Edits to a nanobody against a farnesol dehydrogenase-like protein

Target, a farnesol dehydrogenase-like protein from Endopterygota: MVLSMSRFAGKVAVVTGASSGIGAAIVEKLVENGLIVAGVARRSEIIEECAKKYAGKKGKLHAVKADMSKEEDVIRAFKWIESNLGPIHVLVNNAGYATMGGLTDGKTEEWRKTLDLNIISLCVATREAVRLMRANKVNGHIIHINSIFGHQVTTHTWNIYPASKYAVTALTETLRQELNALGCKIKITSVSPGLVATEMTTKNKNAPPDTKAFLAKLPILQPEDIADGICYALSTPEHVQVHELTIQPL

Starting nanobody, numbered sequentially along its chain: EVQLVESGGGLVQPGGSLRLSCAASGFTSIFSLESWVRQAPGKGLEWVSYIYLINGNINYADSVKGRFTISRDNSKNTLYLQMNSLRAEDTASYYCARIVFGFDSSIVWGQGTLVTVSS

This is the structural model for those sequences.
């Protein structure tokens, strides 16, 4: 088996939730591999600043402003991306939402927001990407950023969030079966991270002075570890489809 | 508000043993990494050992493998470090630290407890 990103070099990728964390790491890795990346976010200013860092690189980053929770925004964004950047070959559904809380005393609007972003928005983006890929005869690849919570419930403190990620697990397989039935060669992969180091806040006054340097040496998952997993899945030969990639710390 | 309180430090001879405790009060999440971190005089912070609460996975720095054992009593919300075969180079302030993972991650530190290994 020969792993190569070459079939996607110069091709268009859409990354939702692209402004920080895992999304930003995915964008960086795809640009390094020569993709034209549309980074989608409600607040596009951070992505616009990041795009300046990639001047002269193999790939490119374009900021696309959209509220993923609004279907009209998503449709408009995908139309703009195709018209201005070219046929879409890769979709990374990374936008997501979670709050802590209980199911016995939770607020319905927070539950709706979680399901709207983690499930419905993912479905809308996927529908638009598949429609465009098929219209352009593109054998593309869809990546859902799932979670270990799409496969297990180990705490009550995230209320509806695991339910939303179990739905992503089911949607991944449902889409795979539908694409097979349609005779499509579009791949679909679920990537399920465990605990990933993001921006950290020190919560008490006992912190030693060199905490920041120490945290950089911490042997836990970094956003880049997830981005590397995505690149692995994308780099497989056309006849190989990674169904699920669970990435946890040692 | 989570507070971490270390105890068990002190003076011990080379080859001796000590057991450090880190009692936590307040909220505890299984989406946590609990750890022992040490700082020798004039040196930077060194990761000694850690445990992921979600799956129980344990790791040790090479310098302490086979000599130190991390463990946890879930009913007491207390983290332990059993230190055996102590050496002069184990002299340090020992901190417990908890990272709580989430959309925004956070870290909480104990005050530290001094371990001195000397004849």
């Amino acid at each position: 088996m020969v792993l190569s990103m070459s079939r996607f070099a110069g091709k268009v990728a859409v990354v939702t939730g692209a402004s920080s964390g895992i999304g930003a790491a995915i964008v960086e890795k795809l640009v390094e591999n020569g993709l034209i990346v549309a980074g989608v976010a409600r607040r596009s200013e951070i992505i616009e600043e990041c795009a300046k860092k990639y001047a002269g690189k193999k790939g490119k980053l374009h900021a696309v402003k959209a509220d993923m929770s609004k279907e009209e925004d998503v449709i408009r964004a995908f139309k703009w991306i195709e018209s201005n950047l070219g046929p879409i070959h890769v979709l990374v559904n990374n936008a997501g939402y979670a709050t802590m809380g209980g199911l016995t005393d939770g607020k319905t609007e927070e539950w709706r927001k979680t399901l709207d972003l983690n499930i419905i928005s993912l479905c809308v983006a996927t529908r638009e990407a598949v429609r465009l890929m098929r219209a352009n005869k593109v054998n593309g690849h869809i990546i859902h950023i799932n979670s270990i919570f799409g496969h297990q419930v180990t705490t009550h403190t995230w209320n509806i969030y695991p339910a939303s990620k179990y739905a992503v697990t089911a949607l991944t397989e449902t889409l795979r079966q539908e694409l097979n039935a349609l005779g499509c060669k579009i791949k679909i992969t679920s990537v399920s991270p465990g605990l990933v180091a993001t921006e950290m806040t020190t919560k008490n006054k006992n912190a030693p002075p060199d905490t920041k340097a120490f945290l950089a040496k911490l042997p836990i998952l970094q956003p880049e570890d997830i981005a590397d997993g995505i690149c692995y899945a994308l780099s497989t030969p056309e006849h190989v489809q990674v169904h699920e990639l669970t990435i946890q710390p040692l | 508000e989570v507070q971490l309180v270390e105890s068990g430090g002190g003076l011990v001879q080379p080859g001796g043993s000590l057991r450090l405790s880190c009692a936590a009060s307040g909220f505890t999440s299984i989406f946590s990494l609990e750890s022992w971190v040490r700082q020798a005089p004039g040196k930077g912070l060194e990761w000694v050992s850690y445990i992921y609460l979600i799956n129980g996975n344990i790791n040790y720095a090479d310098s302490v493998k086979g000599r130190f054992t991390i463990s946890r009593d879930n009913s007491k919300n207390t983290l332990y470090l059993q230190m055996n075969s102590l050496r002069a180079e184990d002299t340090a302030s020992y901190y417990c630290a908890r990272i709580v993972f989430g959309f925004d991650s956070s870290i909480v530190w104990g005050q530290g407890t001094l371990v001195t290994v000397s004849s």

All structures and outcomes here were predicted by computer, and none was measured in an experiment.

The first trial, Ile30→Asp/Phe103→Met, was predicted to boost binding and became the parent sequence. In CDR3, Phe103 had only grazed the target, whereas the flexible methionine settled against target Gly96, Tyr97 and Ala98. In CDR1, Asp30 gave up the isoleucine's packing on target Thr154 and Thr155. The methionine made the more visible gain, but neither edit was tested alone.

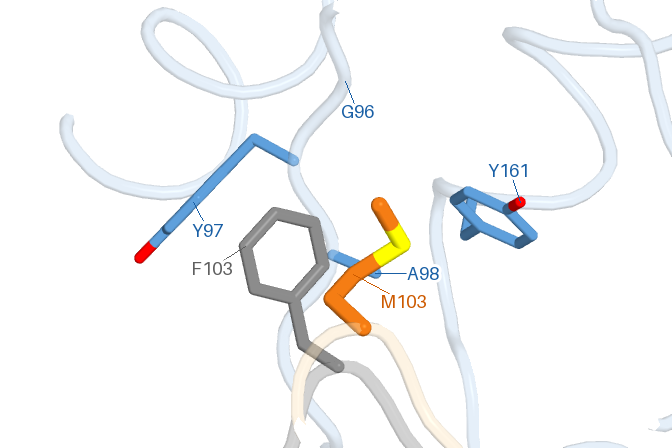
Phe103→Met beside target Gly96, Tyr97, Ala98 and Tyr161, with the old side chain gray, the new one orange and the target blue. The close-ups each come from a single predicted structure, whose polar contacts are dashed; only those that persist from model to model count as bonds in the text.

With Met103→Phe/Ser105→Pro, computed binding went down, and the parent sequence was kept. The phenylalanine retained the methionine's contacts and added target Tyr161. Proline, which has neither a hydroxyl nor a backbone NH, lost the serine's hydrogen bond to target Thr198, plausibly the more costly change.

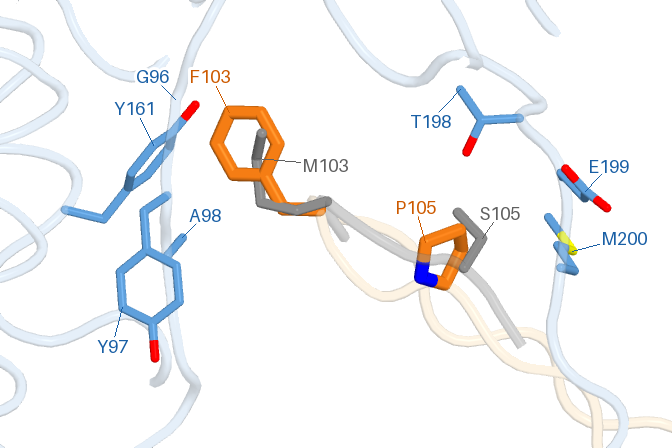
Met103→Phe/Ser105→Pro near target Tyr97, Tyr161, Thr198 and Met200.

Phe101→Leu/Ile107→Leu, both in CDR3, was predicted to diminish binding and was dropped. The ring of Phe101 had covered target Leu195, Val196, Ala197 and Ile220, while leucine reached only Leu195. Leu107 traded packing on target Thr202 for Leu215 and lost a backbone hydrogen bond to target Lys203. Both sites stayed hydrophobic, so shape probably mattered.

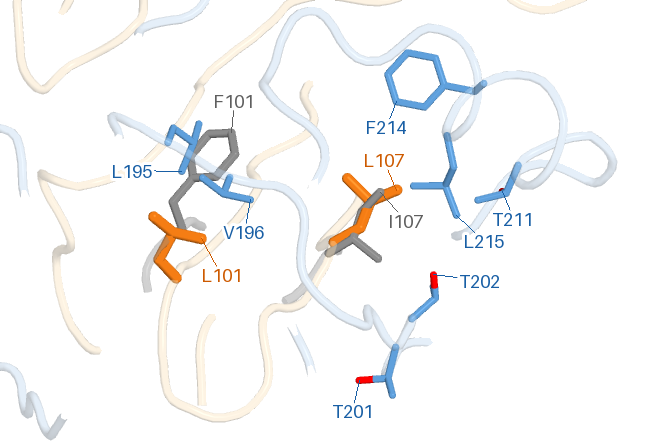
Phe101→Leu/Ile107→Leu among target Leu195, Val196, Thr202 and Leu215.

Computed binding went up with Ser29→Asp/Asp104→Lys, which became the parent sequence. Position 29 only brushed target Met100, before and after. Asp104 had scarcely met the target, but Lys104 lay against target Glu199, and a positive charge beside that acid may have helped. Framework Gln39 also gained a hydrogen bond to target Asp210.

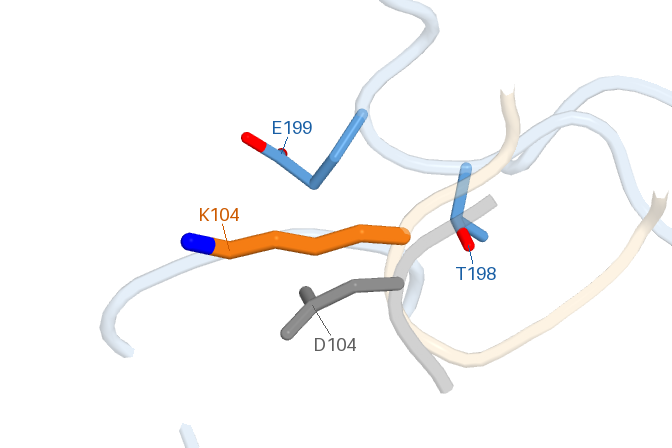
Asp104→Lys beside target Thr198 and Glu199.

Asp29→Val/Phe101→Ile/Ser106→Asn was predicted to diminish binding sharply and was set aside. Val29 made no lasting contact, Ile101 kept only target Leu195, and binder Phe31 came away from target Phe149, Thr155 and Trp158. New hydrogen bonds, from Asn106 to target Thr201 and from Asp30 to target Thr155 and Thr157, apparently could not offset the lost packing.

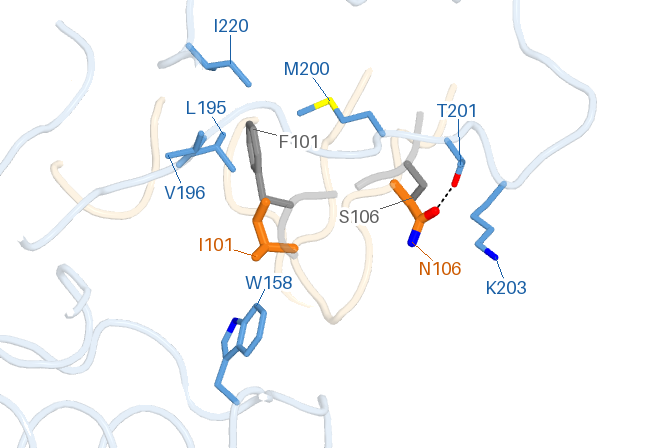
Phe101→Ile/Ser106→Asn near target Leu195, Val196, Thr201 and Lys203.

For Ile99→Val/Gly102→Asn, computed binding went far down, so the parent sequence stayed. Valine still packed on target Met200. Asn102 met target Trp158 but lost the glycine's backbone hydrogen bond to target Thr198, and Lys104 left target Glu199. Glycine permits backbone angles that other residues resist, so replacing it may have reshaped CDR3.

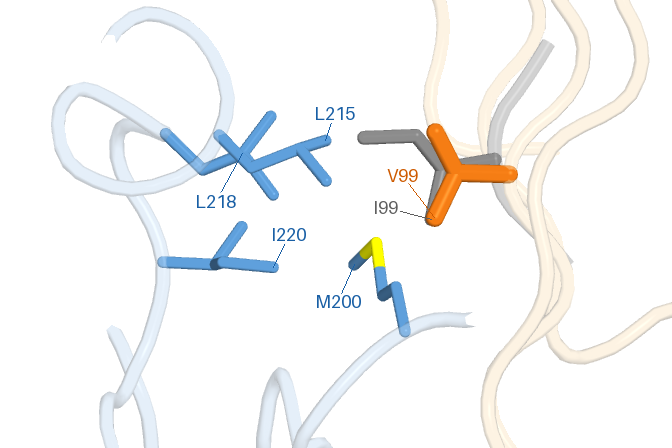
Ile99→Val near target Met200, Leu215, Leu218 and Ile220.

The next trial, Asp29→Ser/Ser106→Asn/Ile107→Phe, brought a large drop in computed binding and was discarded. Ser29 had no stable partner, and Asn106 again hydrogen-bonded to target Thr201. Phe107 gave up target Thr202 and reached target Thr211, Phe214 and Leu218. Meanwhile, binder Trp47 lost target Leu218, and binder Tyr50 lost its hydrogen bond to the backbone of target Pro219. The bulky ring may have crowded out neighboring contacts.

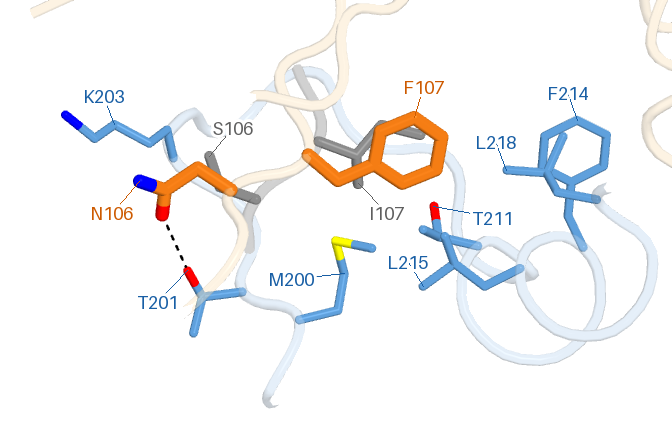
Ser106→Asn/Ile107→Phe near target Thr201, Thr211, Phe214 and Leu218.

Asn59→Tyr/Ile99→Gln was predicted to diminish binding greatly and was not kept. Asn59, in CDR2, had grazed target Leu250, and Ile99 had packed on target Met200. A polar amide might suit that greasy site poorly, but the complex was modelled too uncertainly to assign new contacts.

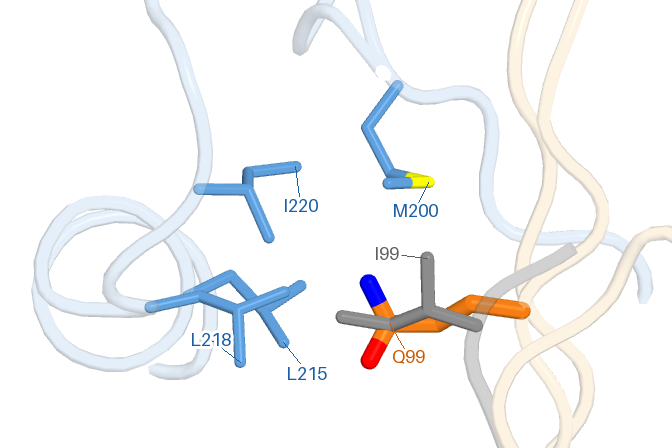
Ile99→Gln near target Met200, Leu215, Leu218 and Ile220.

Computed binding went steeply down with Phe101→Leu/Ser105→His, and the parent sequence stood. Leu101 touched target Trp158 and Leu195 but lost Val196, Ala197 and Ile220. His105 packed on target Leu195 and bonded to the backbone of target Val196, abandoning the serine's hydrogen bonds to target Thr198. The imidazole was perhaps too large for the serine's place.

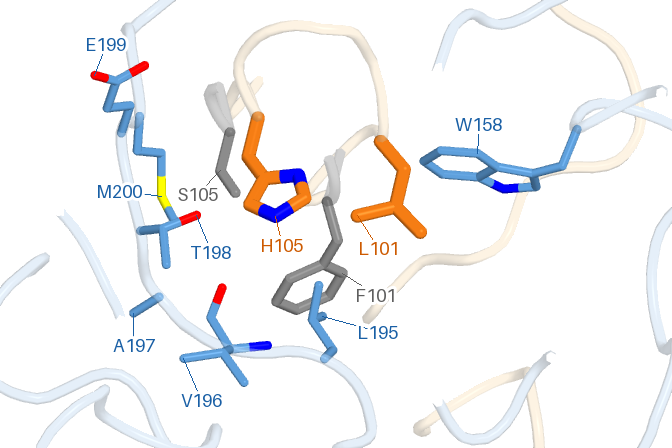
Phe101→Leu/Ser105→His near target Trp158, Leu195, Val196 and Thr198.

Asn59→Tyr/Ser105→Gly also sent computed binding far down and was dropped. Glycine removed the hydroxyl that had bonded to the backbone of target Thr198, and it may have loosened the loop. No reliable binding arrangement emerged, however, and since both trials with Tyr59 ended that way, the tyrosine was equally suspect.

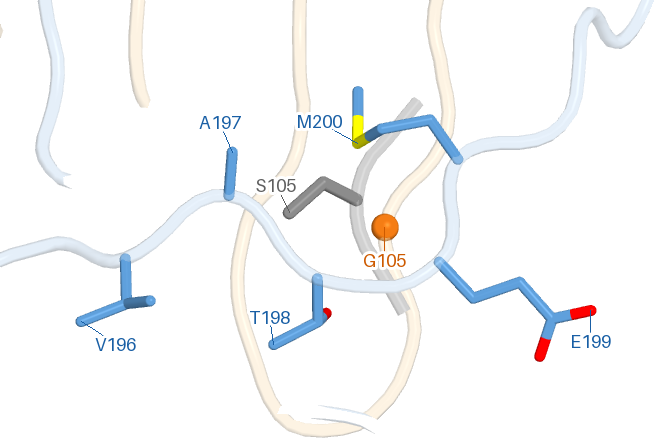
Ser105→Gly beside the target stretch from Val196 to Met200.

Asp30→Ser/Lys104→Ser was predicted to diminish binding substantially and was not carried forward. Position 30 still only skimmed target Thr155. Ser104, short and uncharged, lost the lysine's packing on target Glu199, and the hydrogen bonds from binder Gln39 and Tyr50 disappeared. The result was consistent with a role for charge at one or both edited sites.

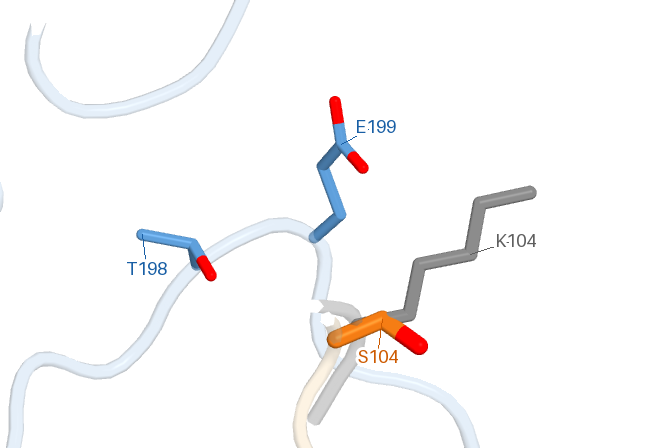
Lys104→Ser beside target Thr198 and Glu199.

With Ile99→Met/Phe101→Leu/Lys104→Leu, computed binding went down heavily, leaving the parent sequence unchanged. Met99 moved from target Met200 to Leu218, Leu101 lost target Val196, and Leu104 left target Glu199. Binder Phe31 also lost most of its packing. The new side chains were all hydrophobic, but apparently fitted less well.

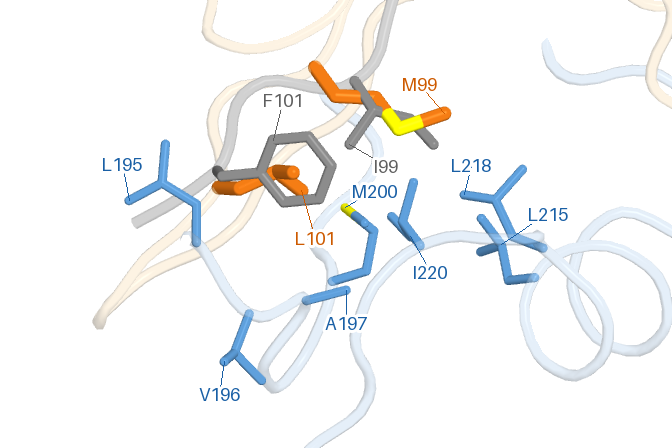
Ile99→Met/Phe101→Leu near target Leu195, Val196, Met200 and Leu218.

Phe31→Val/Tyr50→Gln/Ser105→Thr was predicted to boost binding greatly and became the parent sequence. Val31 kept the phenylalanine's contacts with target Phe149, Thr155, Trp158 and Leu195. Gln50 shed the tyrosine's packing but preserved the hydrogen bond to the backbone of target Pro219. Thr105 retained a hydroxyl for the backbone of target Thr198 and, with its extra methyl group, added packing on target Ala197 and Thr198. Binder Asp29 now lay on target Met100, and Asp30 hydrogen-bonded to target Thr155, His156 and Thr157. The smaller valine may have let CDR1 sit closer, although no edit could be credited separately.

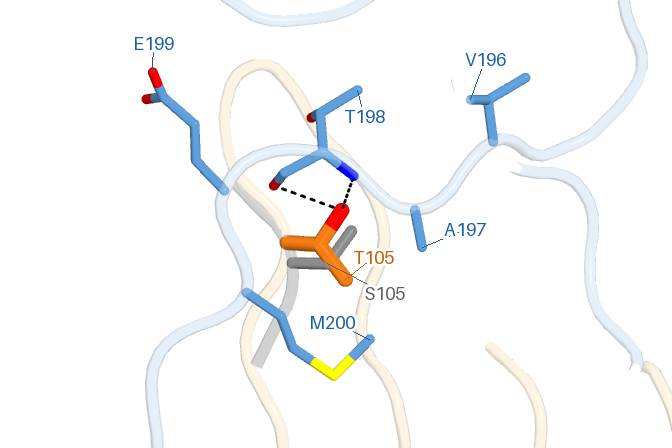
Ser105→Thr beside target Ala197, Thr198 and Met200.

Met103→Ser/Ser106→Gln left computed binding about level, and the parent sequence was retained. Ser103 lost the packing on target Gly96, Tyr97 and Ala98, while Gln106 only brushed target Lys203, which binder Val2 now touched. The lost contacts therefore seemed dispensable here, a reason for caution in crediting Met103 with the first trial's gain.

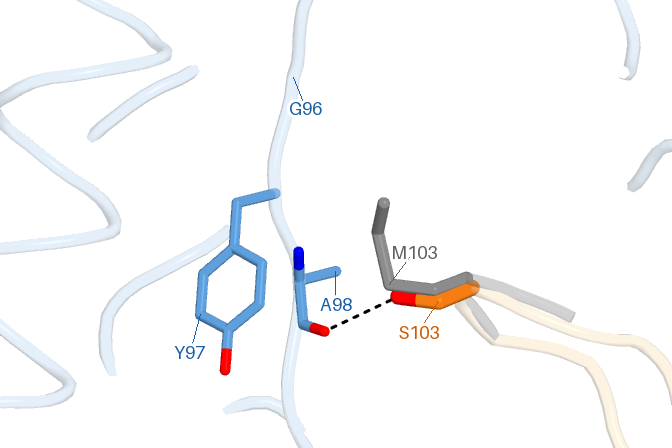
Met103→Ser beside target Gly96, Tyr97 and Ala98.

Computed binding went markedly down with Ile54→Phe/Ile99→Gln, which was discarded. In CDR2, Phe54 kept target Phe149 but exchanged Leu195 for Ile148 and Thr154. Gln99 made only glancing contact with target Met200 and the hydrophobic residues nearby, as might be expected of a polar side chain. Binder Asp30 also lost its hydrogen bonds to target His156.

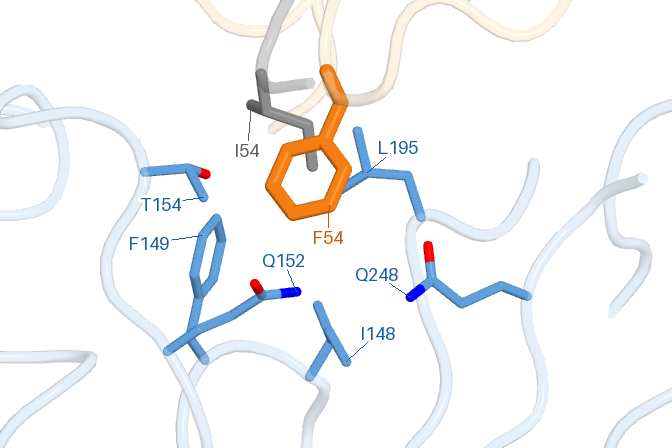
Ile54→Phe near target Ile148, Phe149, Thr154 and Leu195.

Asp29→Tyr/Asp30→Tyr was predicted to diminish binding strongly and was set aside. Tyr29 moved from target Met100 to Gly101, Gly102 and Thr157. Tyr30 hardly touched the target, giving up the aspartate's hydrogen bonds to Thr155, His156 and Thr157. A compact carboxylate probably suited this polar loop better than a large ring did.

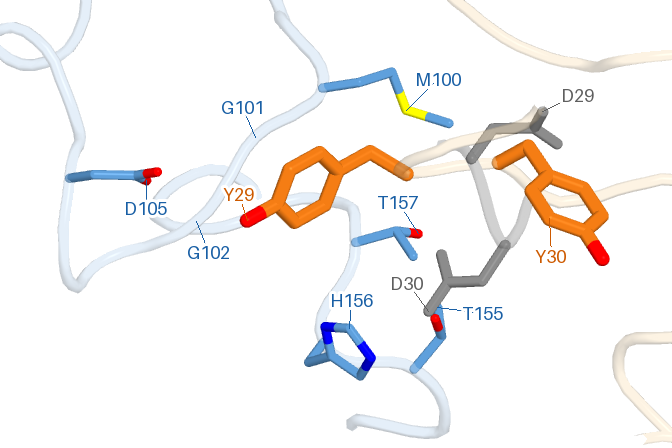
Asp29→Tyr/Asp30→Tyr near target Met100, Thr155, His156 and Thr157.

With Val31→Phe/Ile54→Leu/Ser106→Gln, computed binding went far down, and the edits were dropped. Phe31 and Leu54 both lost target Leu195, and Leu54 only grazed target Phe149, while Gln106 still packed on target Lys203. Binder Asp29 and Asp30 lost contacts they had gained alongside Val31, supporting the idea that a small residue there helped seat CDR1.

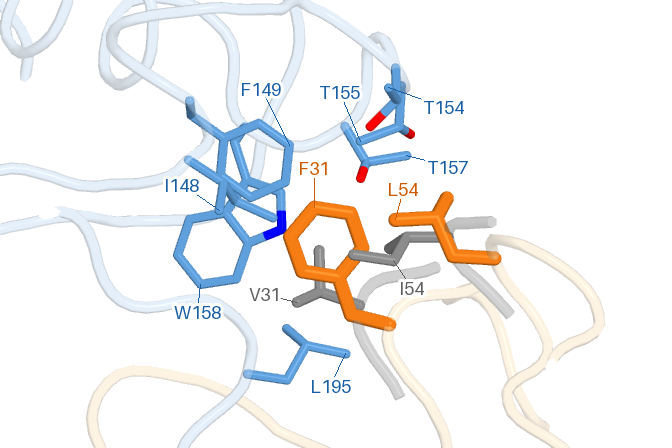
Val31→Phe/Ile54→Leu near target Phe149, Thr155, Trp158 and Leu195.

The best design was thus the parent sequence from the thirteenth trial, carrying Ser29→Asp/Ile30→Asp/Phe31→Val/Tyr50→Gln/Phe103→Met/Asp104→Lys/Ser105→Thr. Its interface was modelled with confidence, and its computed binding was far above that of the start.

Final sequence: EVQLVESGGGLVQPGGSLRLSCAASGFTDDVSLESWVRQAPGKGLEWVSQIYLINGNINYADSVKGRFTISRDNSKNTLYLQMNSLRAEDTASYYCARIVFGMKTSIVWGQGTLVTVSS

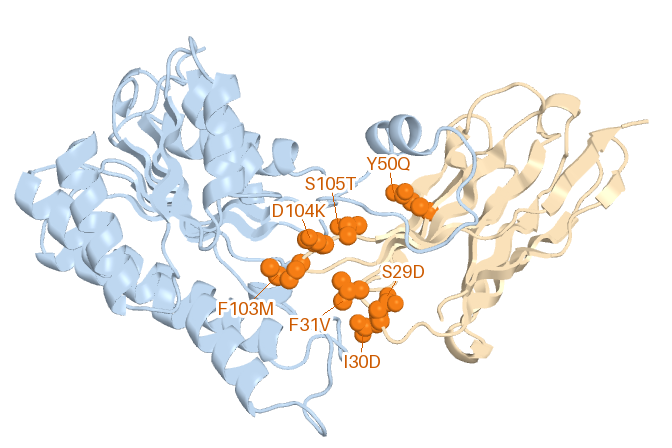
The final complex, with the target pale blue, the binder pale orange and the side chains that differ from the start as orange spheres.

The predictions favored a CDR3 hydrogen-bonded along the target backbone at Thr198, Thr201 and Lys203, with a small hydroxyl-bearing residue, preferably threonine, at binder position 105 and glycine at 102. Around these, they favored Ile99 and Ile107 on target Met200, and an aromatic Phe101 on target Leu195 and Val196. Lys104 was also favored, though its contact with target Glu199 did not persist in the final model. Framework Val37, Leu45, Trp47 and Trp109, never edited, packed around target Phe214.

In the other loops, the predictions favored compact, branched Val31 and Ile54 against target Phe149 and Leu195, aspartates at 29 and 30 near target Met100 and the Thr155 to Thr157 loop, and a hydrogen-bond donor at 50 for the backbone of target Pro219. Binder position 103 appeared tolerant. The changes to avoid, all judged in combination with others, were aliphatic replacements of Phe101, any tested replacement of Ile99, proline, glycine or histidine at 105, and large rings at 29, 30, 54, 59 or 107.